# Shaping a nanobody against a SnoaL-like domain-containing protein

The target is a SnoaL-like domain-containing protein: MTMTMPGPIAKYFAADRTGGEAFADCFAETAIVRDEGQVHEGRAAILRWKSGASAKYSYTSEPFAIEQDGEKTIVLSHLTGNFPGSPIDLRYAFTLEGDRIARLEIGS

The starting nanobody, numbered sequentially along its chain: QLQLVESGGGLVQAGGSMRLSCAASRNIDSMVVGWHRQAPGKQRELVAKIYYGRIYYADSVKGRFTISRDNTKNTVYLQMNSLKVEDTAVYYCAALTVINLDAYWGQGTQVTVSS

This is the structural model for those sequences.
């Protein structure tokens, strides 16, 4: 069964491991990522937030479920790699604005 | 920065119990927190982890070890019951941010189980 994701979300998972411009391009300029009670606002902050992980660990992320919860698109993904605590299923809550991600909350 | 400090290790007889604590210098509610152990000559292995309400145990400790957290104290515990000599290891606490996989490790605490 092929899982269909909205374009910016598919782009997010395709660019997740590498970061960089492709990763930042998924997000609206004023997008917010909420992580660990911290808020990262804007593409530059989101890039800084992302920049450490893919250099340190080898992992794969395999989205396996998608559903709507109000205005949020919920994606569940299975991450496997050499990071502490692997493997883990993560819940991504995306709020889209046009063809970009306006808000992302991970783990809620 | 996040600092993790383990405590509670030591010497215990086989069949005994011991509780390890991992105290964090700041809030870790949204992180994957786990206990790993490394026995002499072996690779470090995941023993237990907790992430929100989701808990995992390695098969070798399931039913004997219990992980729990107290978010008001930024502390995660490992209750170890029915200890075996093969549980002898240095036990490490680790905390992982899920979005960028940044990991923080404690210094380790020795657990020695004597027969």
């Amino acid at each position: 069964m092929t899982m269909t994701m909205p374009g910016p979300i598919a782009k997010y998972f395709a660019a997740d491991r590498t970061g960089g411009e492709a990763f930042a391009d998924c997000f609206a300029e004023t997008a917010i990522v909420r992580d660990e009670g911290q808020v990262h606002e804007g593409r530059a902050a989101i890039l800084r937030w992302k920049s450490g992980a893919s250099a340190k660990y080898s992992y794969t992320s395999e989205p396996f479920a998608i559903e709507q919860d109000g205005e949020k698109t919920i994606v569940l993904s299975h991450l496997t790699g050499n990071f502490p605590g692997s493997p883990i299923d993560l819940r991504y809550a995306f709020t889209l604005e046009g063809d970009r991600i306006a808000r992302l909350e991970i783990g809620s | 920065q996040l600092q993790l400090v383990e405590s509670g290790g030591g010497l215990v007889q086989a069949g005994g119990s011991m509780r390890l604590s991992c105290a964090a210098s700041r809030n870790i509610d949204s992180m994957v927190v786990g206990w790993h152990r490394q026995a002499p000559g072996k690779q470090r292995e995941l023993v237990a982890k907790i992430y929100y309400g989701r808990i995992y145990y390695a098969d070798s400790v399931k039913g004997r070890f219990t992980i729990s957290r107290d978010n008001t104290k930024n502390t995660v515990y490992l209750q170890m019951n029915s200890l075996k000599v093969e549980d002898t290891a240095v036990y490490y606490c680790a905390a992982l941010t899920v979005i960028n996989l940044d990991a923080y490790w404690g210094q380790g605490t020795q657990v020695t189980v004597s027969s």

All structures here are computer models, and their binding outcomes are predicted rather than measured.

## The CDR3 loop and its base

Round 1 makes the replacement I99M in the binder's CDR3, where isoleucine rests against the target's D35, W49 and I106. With I99M applied, binding is predicted to strengthen. Methionine keeps those neighbors and also reaches target V33, probably because its longer, unbranched chain extends farther. This design becomes the parent, the best so far and the base for further replacements.

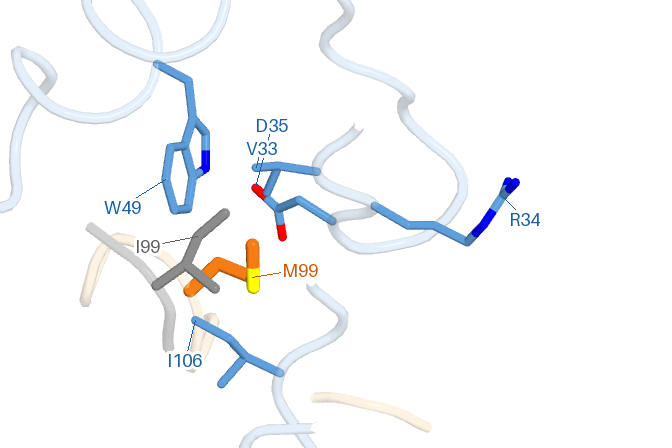
I99M beside target V33, D35, W49 and I106, with the old side chain gray, the new one orange and target residues blue. In every panel, a dashed line is a polar contact in that particular model; some don't hold up in repeat predictions, and the text doesn't count them.

Round 2 tries A103Y, replacing an alanine that lies against target P84. Compared with the parent, the computed outcome is strongly negative for binding. The variant has no reliable placement on the target, so its contacts cannot be read, but a tyrosine ring may be too big for this spot.

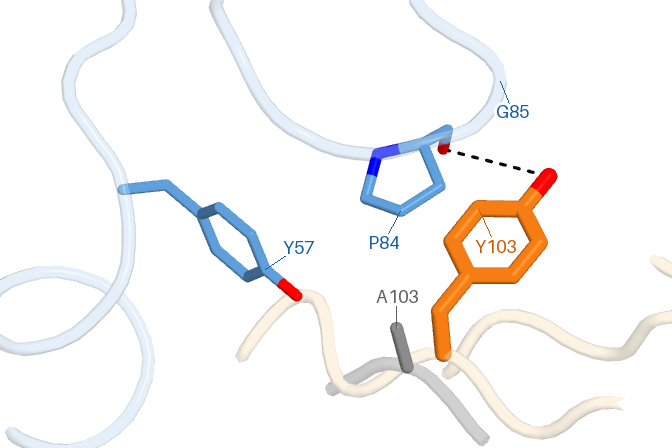
A103Y with target Y57, P84 and G85.

Round 3 combines S30T/R54P/A103Y. Binder S30 hydrogen-bonds to target E36, binder R54 bonds to the backbone of target D89, and A103 meets target P84. The trio lowers predicted affinity sharply and leaves the pose uncertain. A103Y does that alone, so we learn little about the other two.

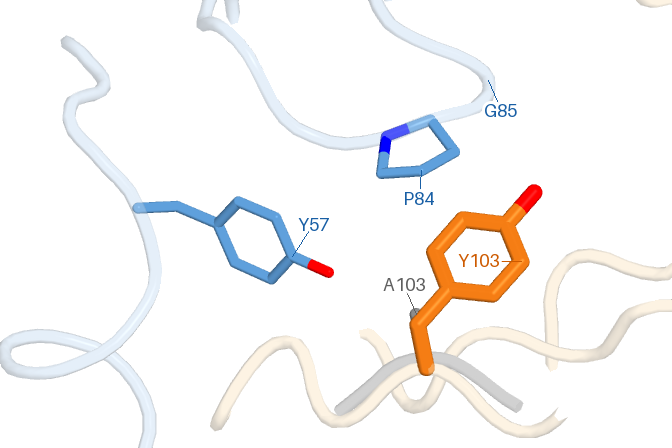
The A103Y part of round 3, near target Y57, P84 and G85.

Round 4 pairs N100W/A103F. Binder N100 leans on target W49 and shares a backbone hydrogen bond with target S54, while A103 sits on target P84. The predicted outcome is a much less stable complex, with no dependable geometry. Crowding by another ring at 103 is plausible, though the bulky tryptophan could also be responsible.

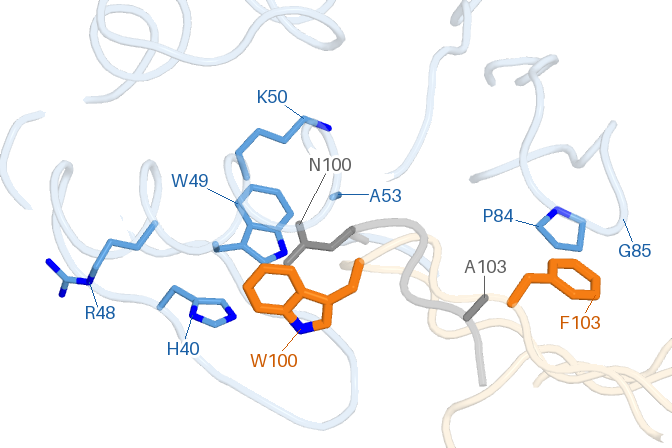
N100W/A103F with target residues including W49, A53 and P84.

Round 5 brings N100S/L101M/D102K. Next to N100, binder L101 nestles among target Y59, L79 and F83, and binder D102 grazes target A53. The set appears inconsequential for predicted binding, and the parent stays. S100 keeps the backbone bond and lies against target A53, M101 retains target Y59 and F83, and K102 brushes target S54. Methionine probably offers enough of leucine's greasy character to stand in for it.

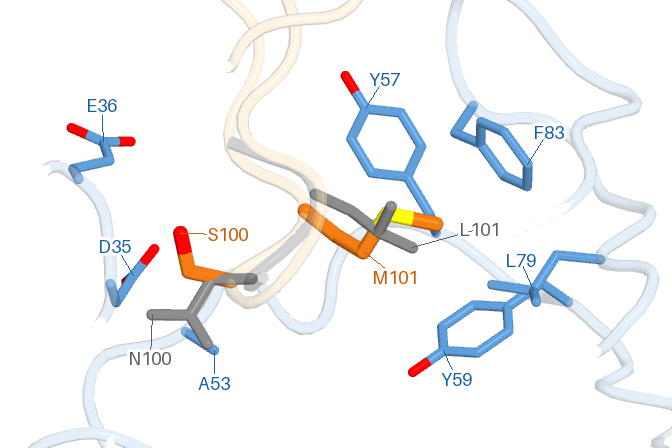
L101M and N100S with target residues including A53, Y59, L79 and F83.

## CDR1 and the hydrophobic contacts of CDR3

Round 6 tests M31Y in CDR1, where methionine has no consistent contact with the target. With tyrosine in place, modelled binding should persist about unchanged, so it is not kept. Y31 touches and hydrogen-bonds to target E36. Elsewhere, binder N100 gains target A53 while binder Y51 loses target L90, and these shifts may cancel.

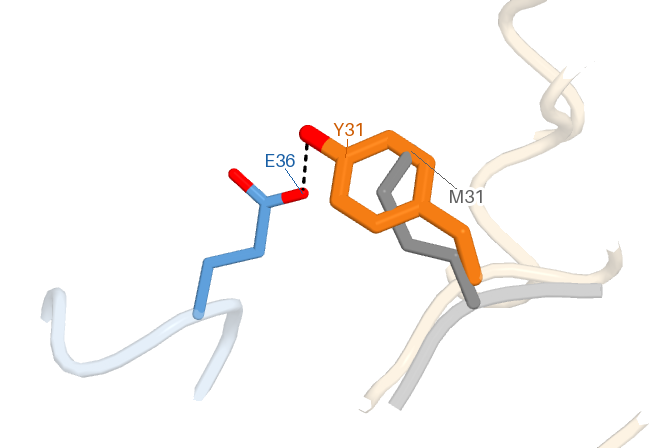
M31Y next to target E36.

Round 7 makes R54H/L101Y, changing the arginine bonded to target D89 and the leucine among target Y59, L79 and F83. Computed against the parent, the result is far worse for binding. No trustworthy pose emerges. The leucine's niche may be too tight for tyrosine, although the histidine's effect cannot be separated out.

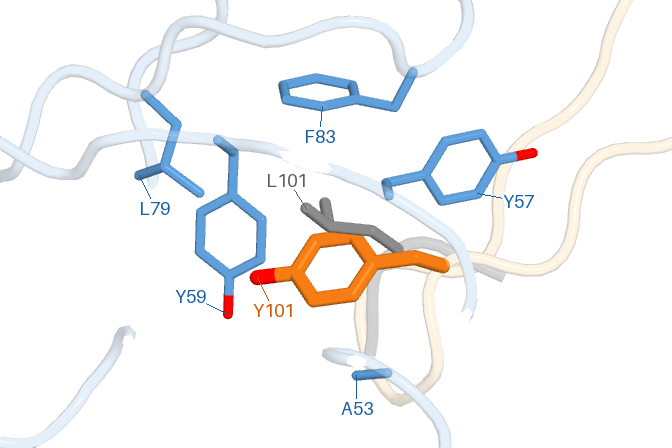
L101Y among target Y57, Y59, L79 and F83.

Round 8 tries M99F, at the methionine touching target V33, D35, W49 and I106. Here is what it does: predicted affinity stays about level, and the parent keeps M99. Phenylalanine holds on to only D35 and W49 of that group, but its broad ring may compensate for the lost contacts.

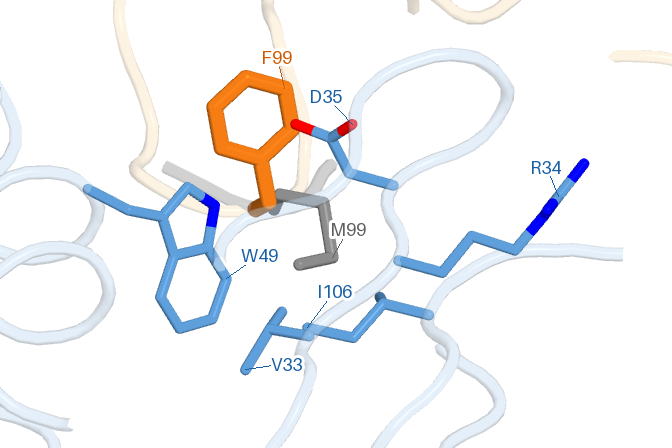
M99F with target V33, D35, W49 and I106.

Round 9 applies L96H/L101E to two leucines that both touch target F83, with L101 also meeting target Y59 and L79. The expected outcome is a greatly destabilized complex, and the model cannot settle on a binding mode. Burying polar or charged groups against this oily patch would likely be costly, since they must give up their surrounding water.

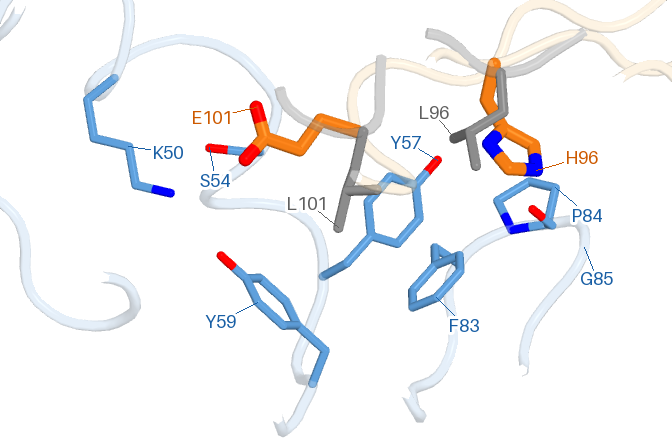
L96H/L101E laid onto the parent's pose, near target Y57, Y59, F83 and P84.

Round 10 combines R54S/N100S/D102R. In the parent, these positions respectively bond to target D89, engage target W49 and S54, and skim target A53. The combination appears neutral for computed binding and is set aside. Binder S54 has no lasting contact, S100 rests on target A53, and R102 just reaches target G52. A new salt bridge from binder R26 to target E36 may offset the lost hydrogen bonds.

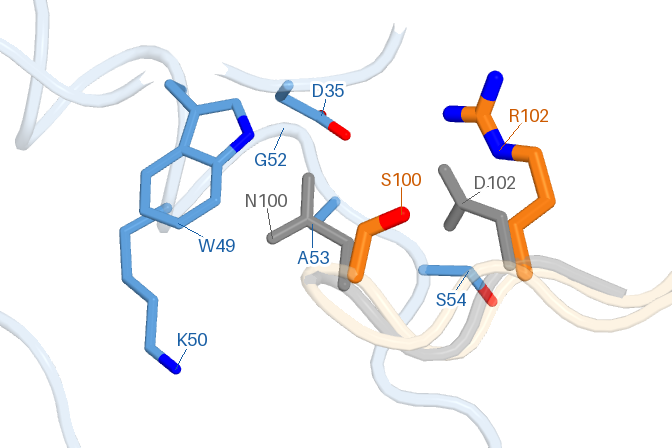
N100S and D102R near target W49, G52, A53 and S54.

Round 11 pairs M99L/N100S, at two neighbors that both touch target W49, with M99 also reaching target V33, D35 and I106. When both are applied, binding is expected to weaken greatly, and the pose becomes unreliable. Because N100S is tolerated in rounds 5 and 10, suspicion falls on leucine, whose forked end may fit less well than isoleucine, methionine or phenylalanine.

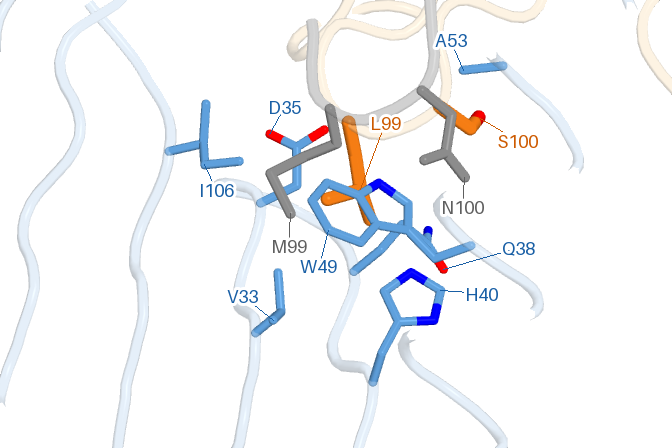
M99L/N100S with target residues including V33, D35, W49 and I106.

## CDR2 and the surface around target I88

Round 12 makes Y52G, removing a CDR2 ring that lies against target S108. Relative to the parent, the computed outcome is flat for binding, and tyrosine stays. Glycine makes only glancing contact with that serine, which suggests the ring contributes little.

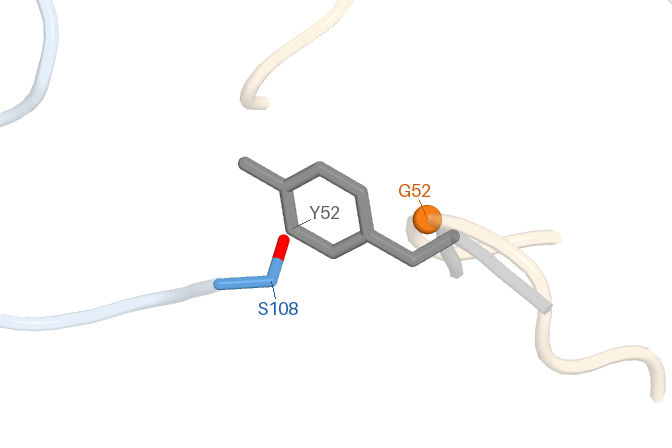
Y52G beside target S108.

Round 13 tries Y51K. This tyrosine covers target I88 and L90 and hydrogen-bonds to the backbone of target S108. The replacement cuts predicted affinity steeply, leaving no credible pose. A flexible, charged lysine is probably a poor substitute for a ring over two hydrophobic side chains.

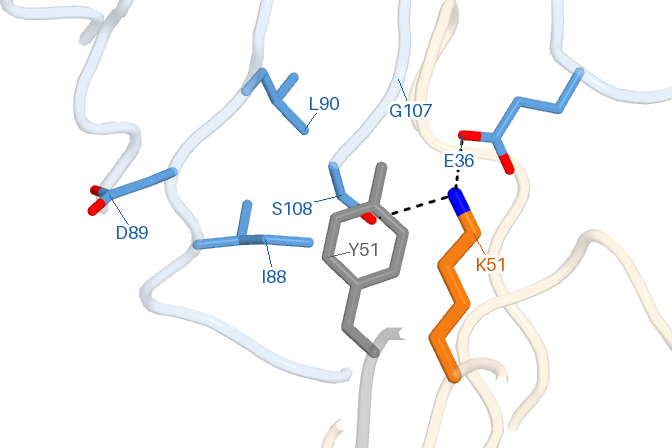
Y51K with target residues including I88, L90 and S108.

Round 14 tests V32I, at a CDR1 valine touching target I88. The predicted outcome is a less stable complex. Isoleucine still meets I88, and binder L96 even gains target P84, so the contacts do not explain the decline.

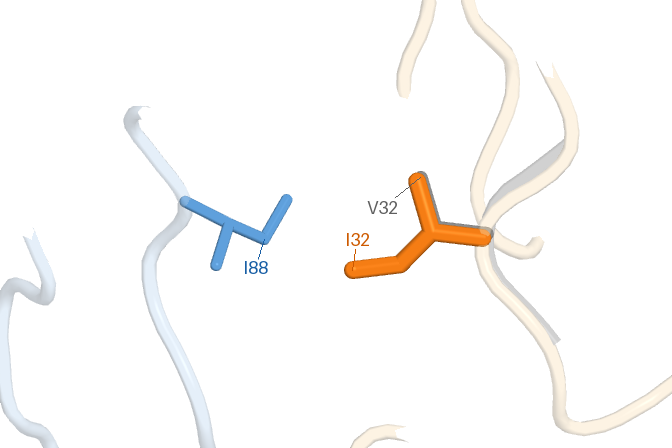
V32I beside target I88.

Round 15 brings V32L/Y51F/T97S. V32 and Y51 share target I88, Y51 also engages target L90 and S108, and T97 in CDR3 has no regular partner. The set appears beneficial to predicted binding and becomes the parent.

L32 spans target G85 and I88. F51 gives up the hydrogen bond but lies along target I88, L90, G107 and S108, while S97 hydrogen-bonds to target D35 and E36. That glutamate also gains a salt bridge from binder R26 and contact with binder M31. Better hydrophobic fit and a hydroxyl facing the acids may both help, but no single replacement can take the credit.

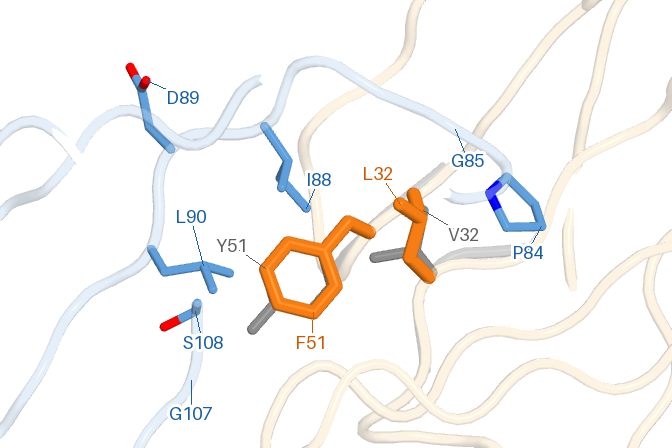
Y51F and V32L with target residues including G85, I88, L90 and S108.

## Around the edges of the site

Round 16 makes D102R alone, at an aspartate that now lightly touches target K56. With arginine there, modelled binding should strengthen, and the replacement joins the parent. R102 only skims target G52. Binder M99 gains target L104, while binder M31 loses target E36 and F51 loses target G107 and S108. These contacts offer no clear explanation, though a positive charge may better suit a target that is acidic overall.

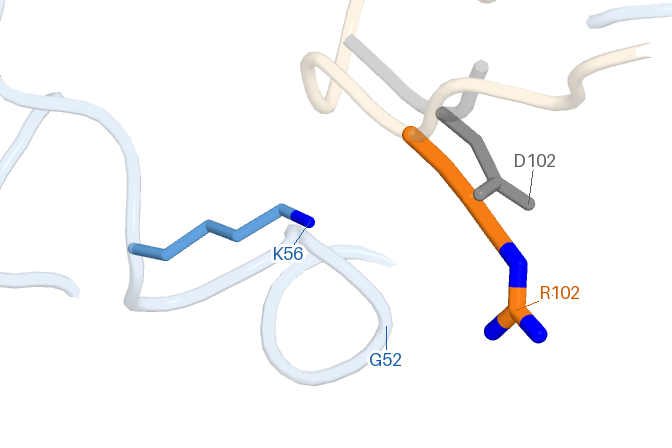
D102R near target G52 and K56.

Round 17 pairs Y52E/N100S. Y52 lies on target G107 and S108, while N100 touches target W49 and A53 and bonds to the W49 backbone. Computed against the parent, the outcome is strongly positive for binding, and both replacements carry forward.

E52 keeps target G107 and hydrogen-bonds to the backbone and side chain of target S108. S100 stays on target W49 and bonds to target D35. Binder F51 regains target G107 and S108, and V98 gains target I106, although binder R54 loses its bonds to target D89 and S108, and S97 its bond to target E36. Better-placed hydrogen bonds may explain the gain, with each replacement's share unknown.

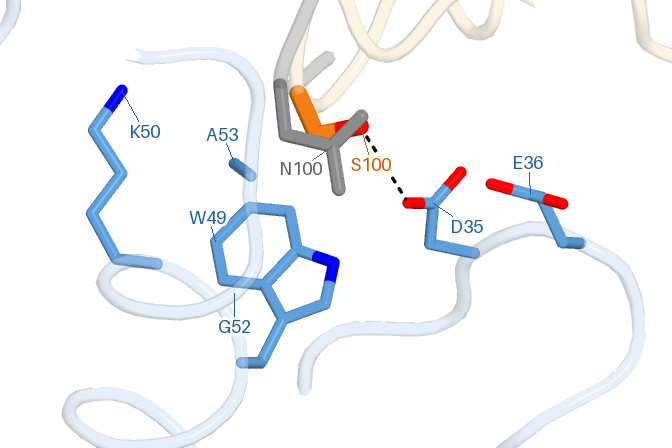
N100S with target residues including D35, W49 and A53.

Round 18 tries L32E, at the leucine resting on target I88. The effect is lower predicted affinity, so the parent stands. Glutamate only brushes target P84, G85 and I88, and binder L96 loses target P84. A carboxylate probably finds little to pair with on this nonpolar surface.

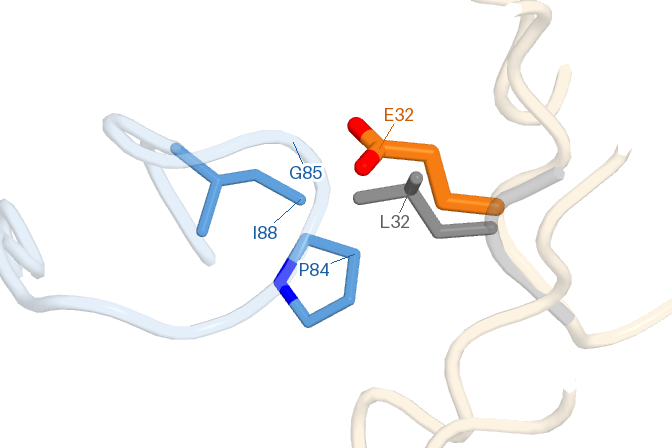
L32E near target P84, G85 and I88.

## The whole interface

The best design comes from round 17. It carries V32L/Y51F/Y52E/T97S/I99M/N100S/D102R, has a confidently modelled interface, and is predicted to bind far better than the starting nanobody.

Its sequence is: QLQLVESGGGLVQAGGSMRLSCAASRNIDSMLVGWHRQAPGKQRELVAKIFEGRIYYADSVKGRFTISRDNTKNTVYLQMNSLKVEDTAVYYCAALSVMSLRAYWGQGTQVTVSS

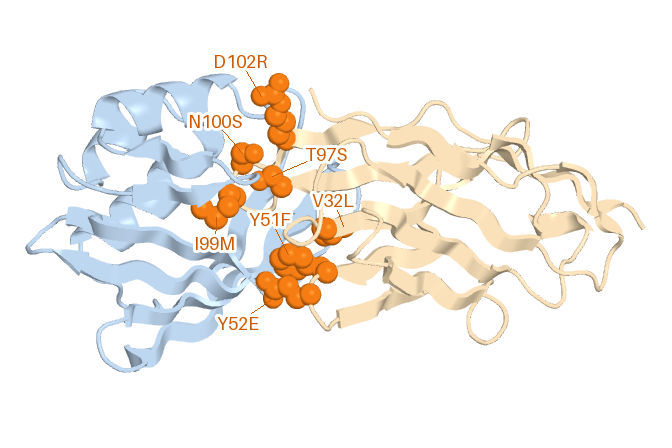
The whole final complex, with the target pale blue, the binder pale orange and side chains that differ from the start as orange spheres.

The predictions favor a hydrophobic center with well-fitted side chains. On the binder, that means methionine at 99 against target W49 and I106, leucines at 96 and 101 by target F83 and Y59, and leucine at 32 with an aromatic ring at 51 over target I88. A small alanine suits position 103, next to target P84.

Around that center, they favor small hydrogen-bond donors at binder positions 97 and 100 facing target D35, and glutamate at 52 reaching target S108, though these gains all come from combined replacements. Arginine at 102 helps as a single change.

The predictions argue against charge at 32 or 51, isoleucine at 32 and a large ring at 103. With less certainty, since each is tried only in combination, they also disfavor leucine at 99, histidine at 96, and tyrosine or glutamate at 101.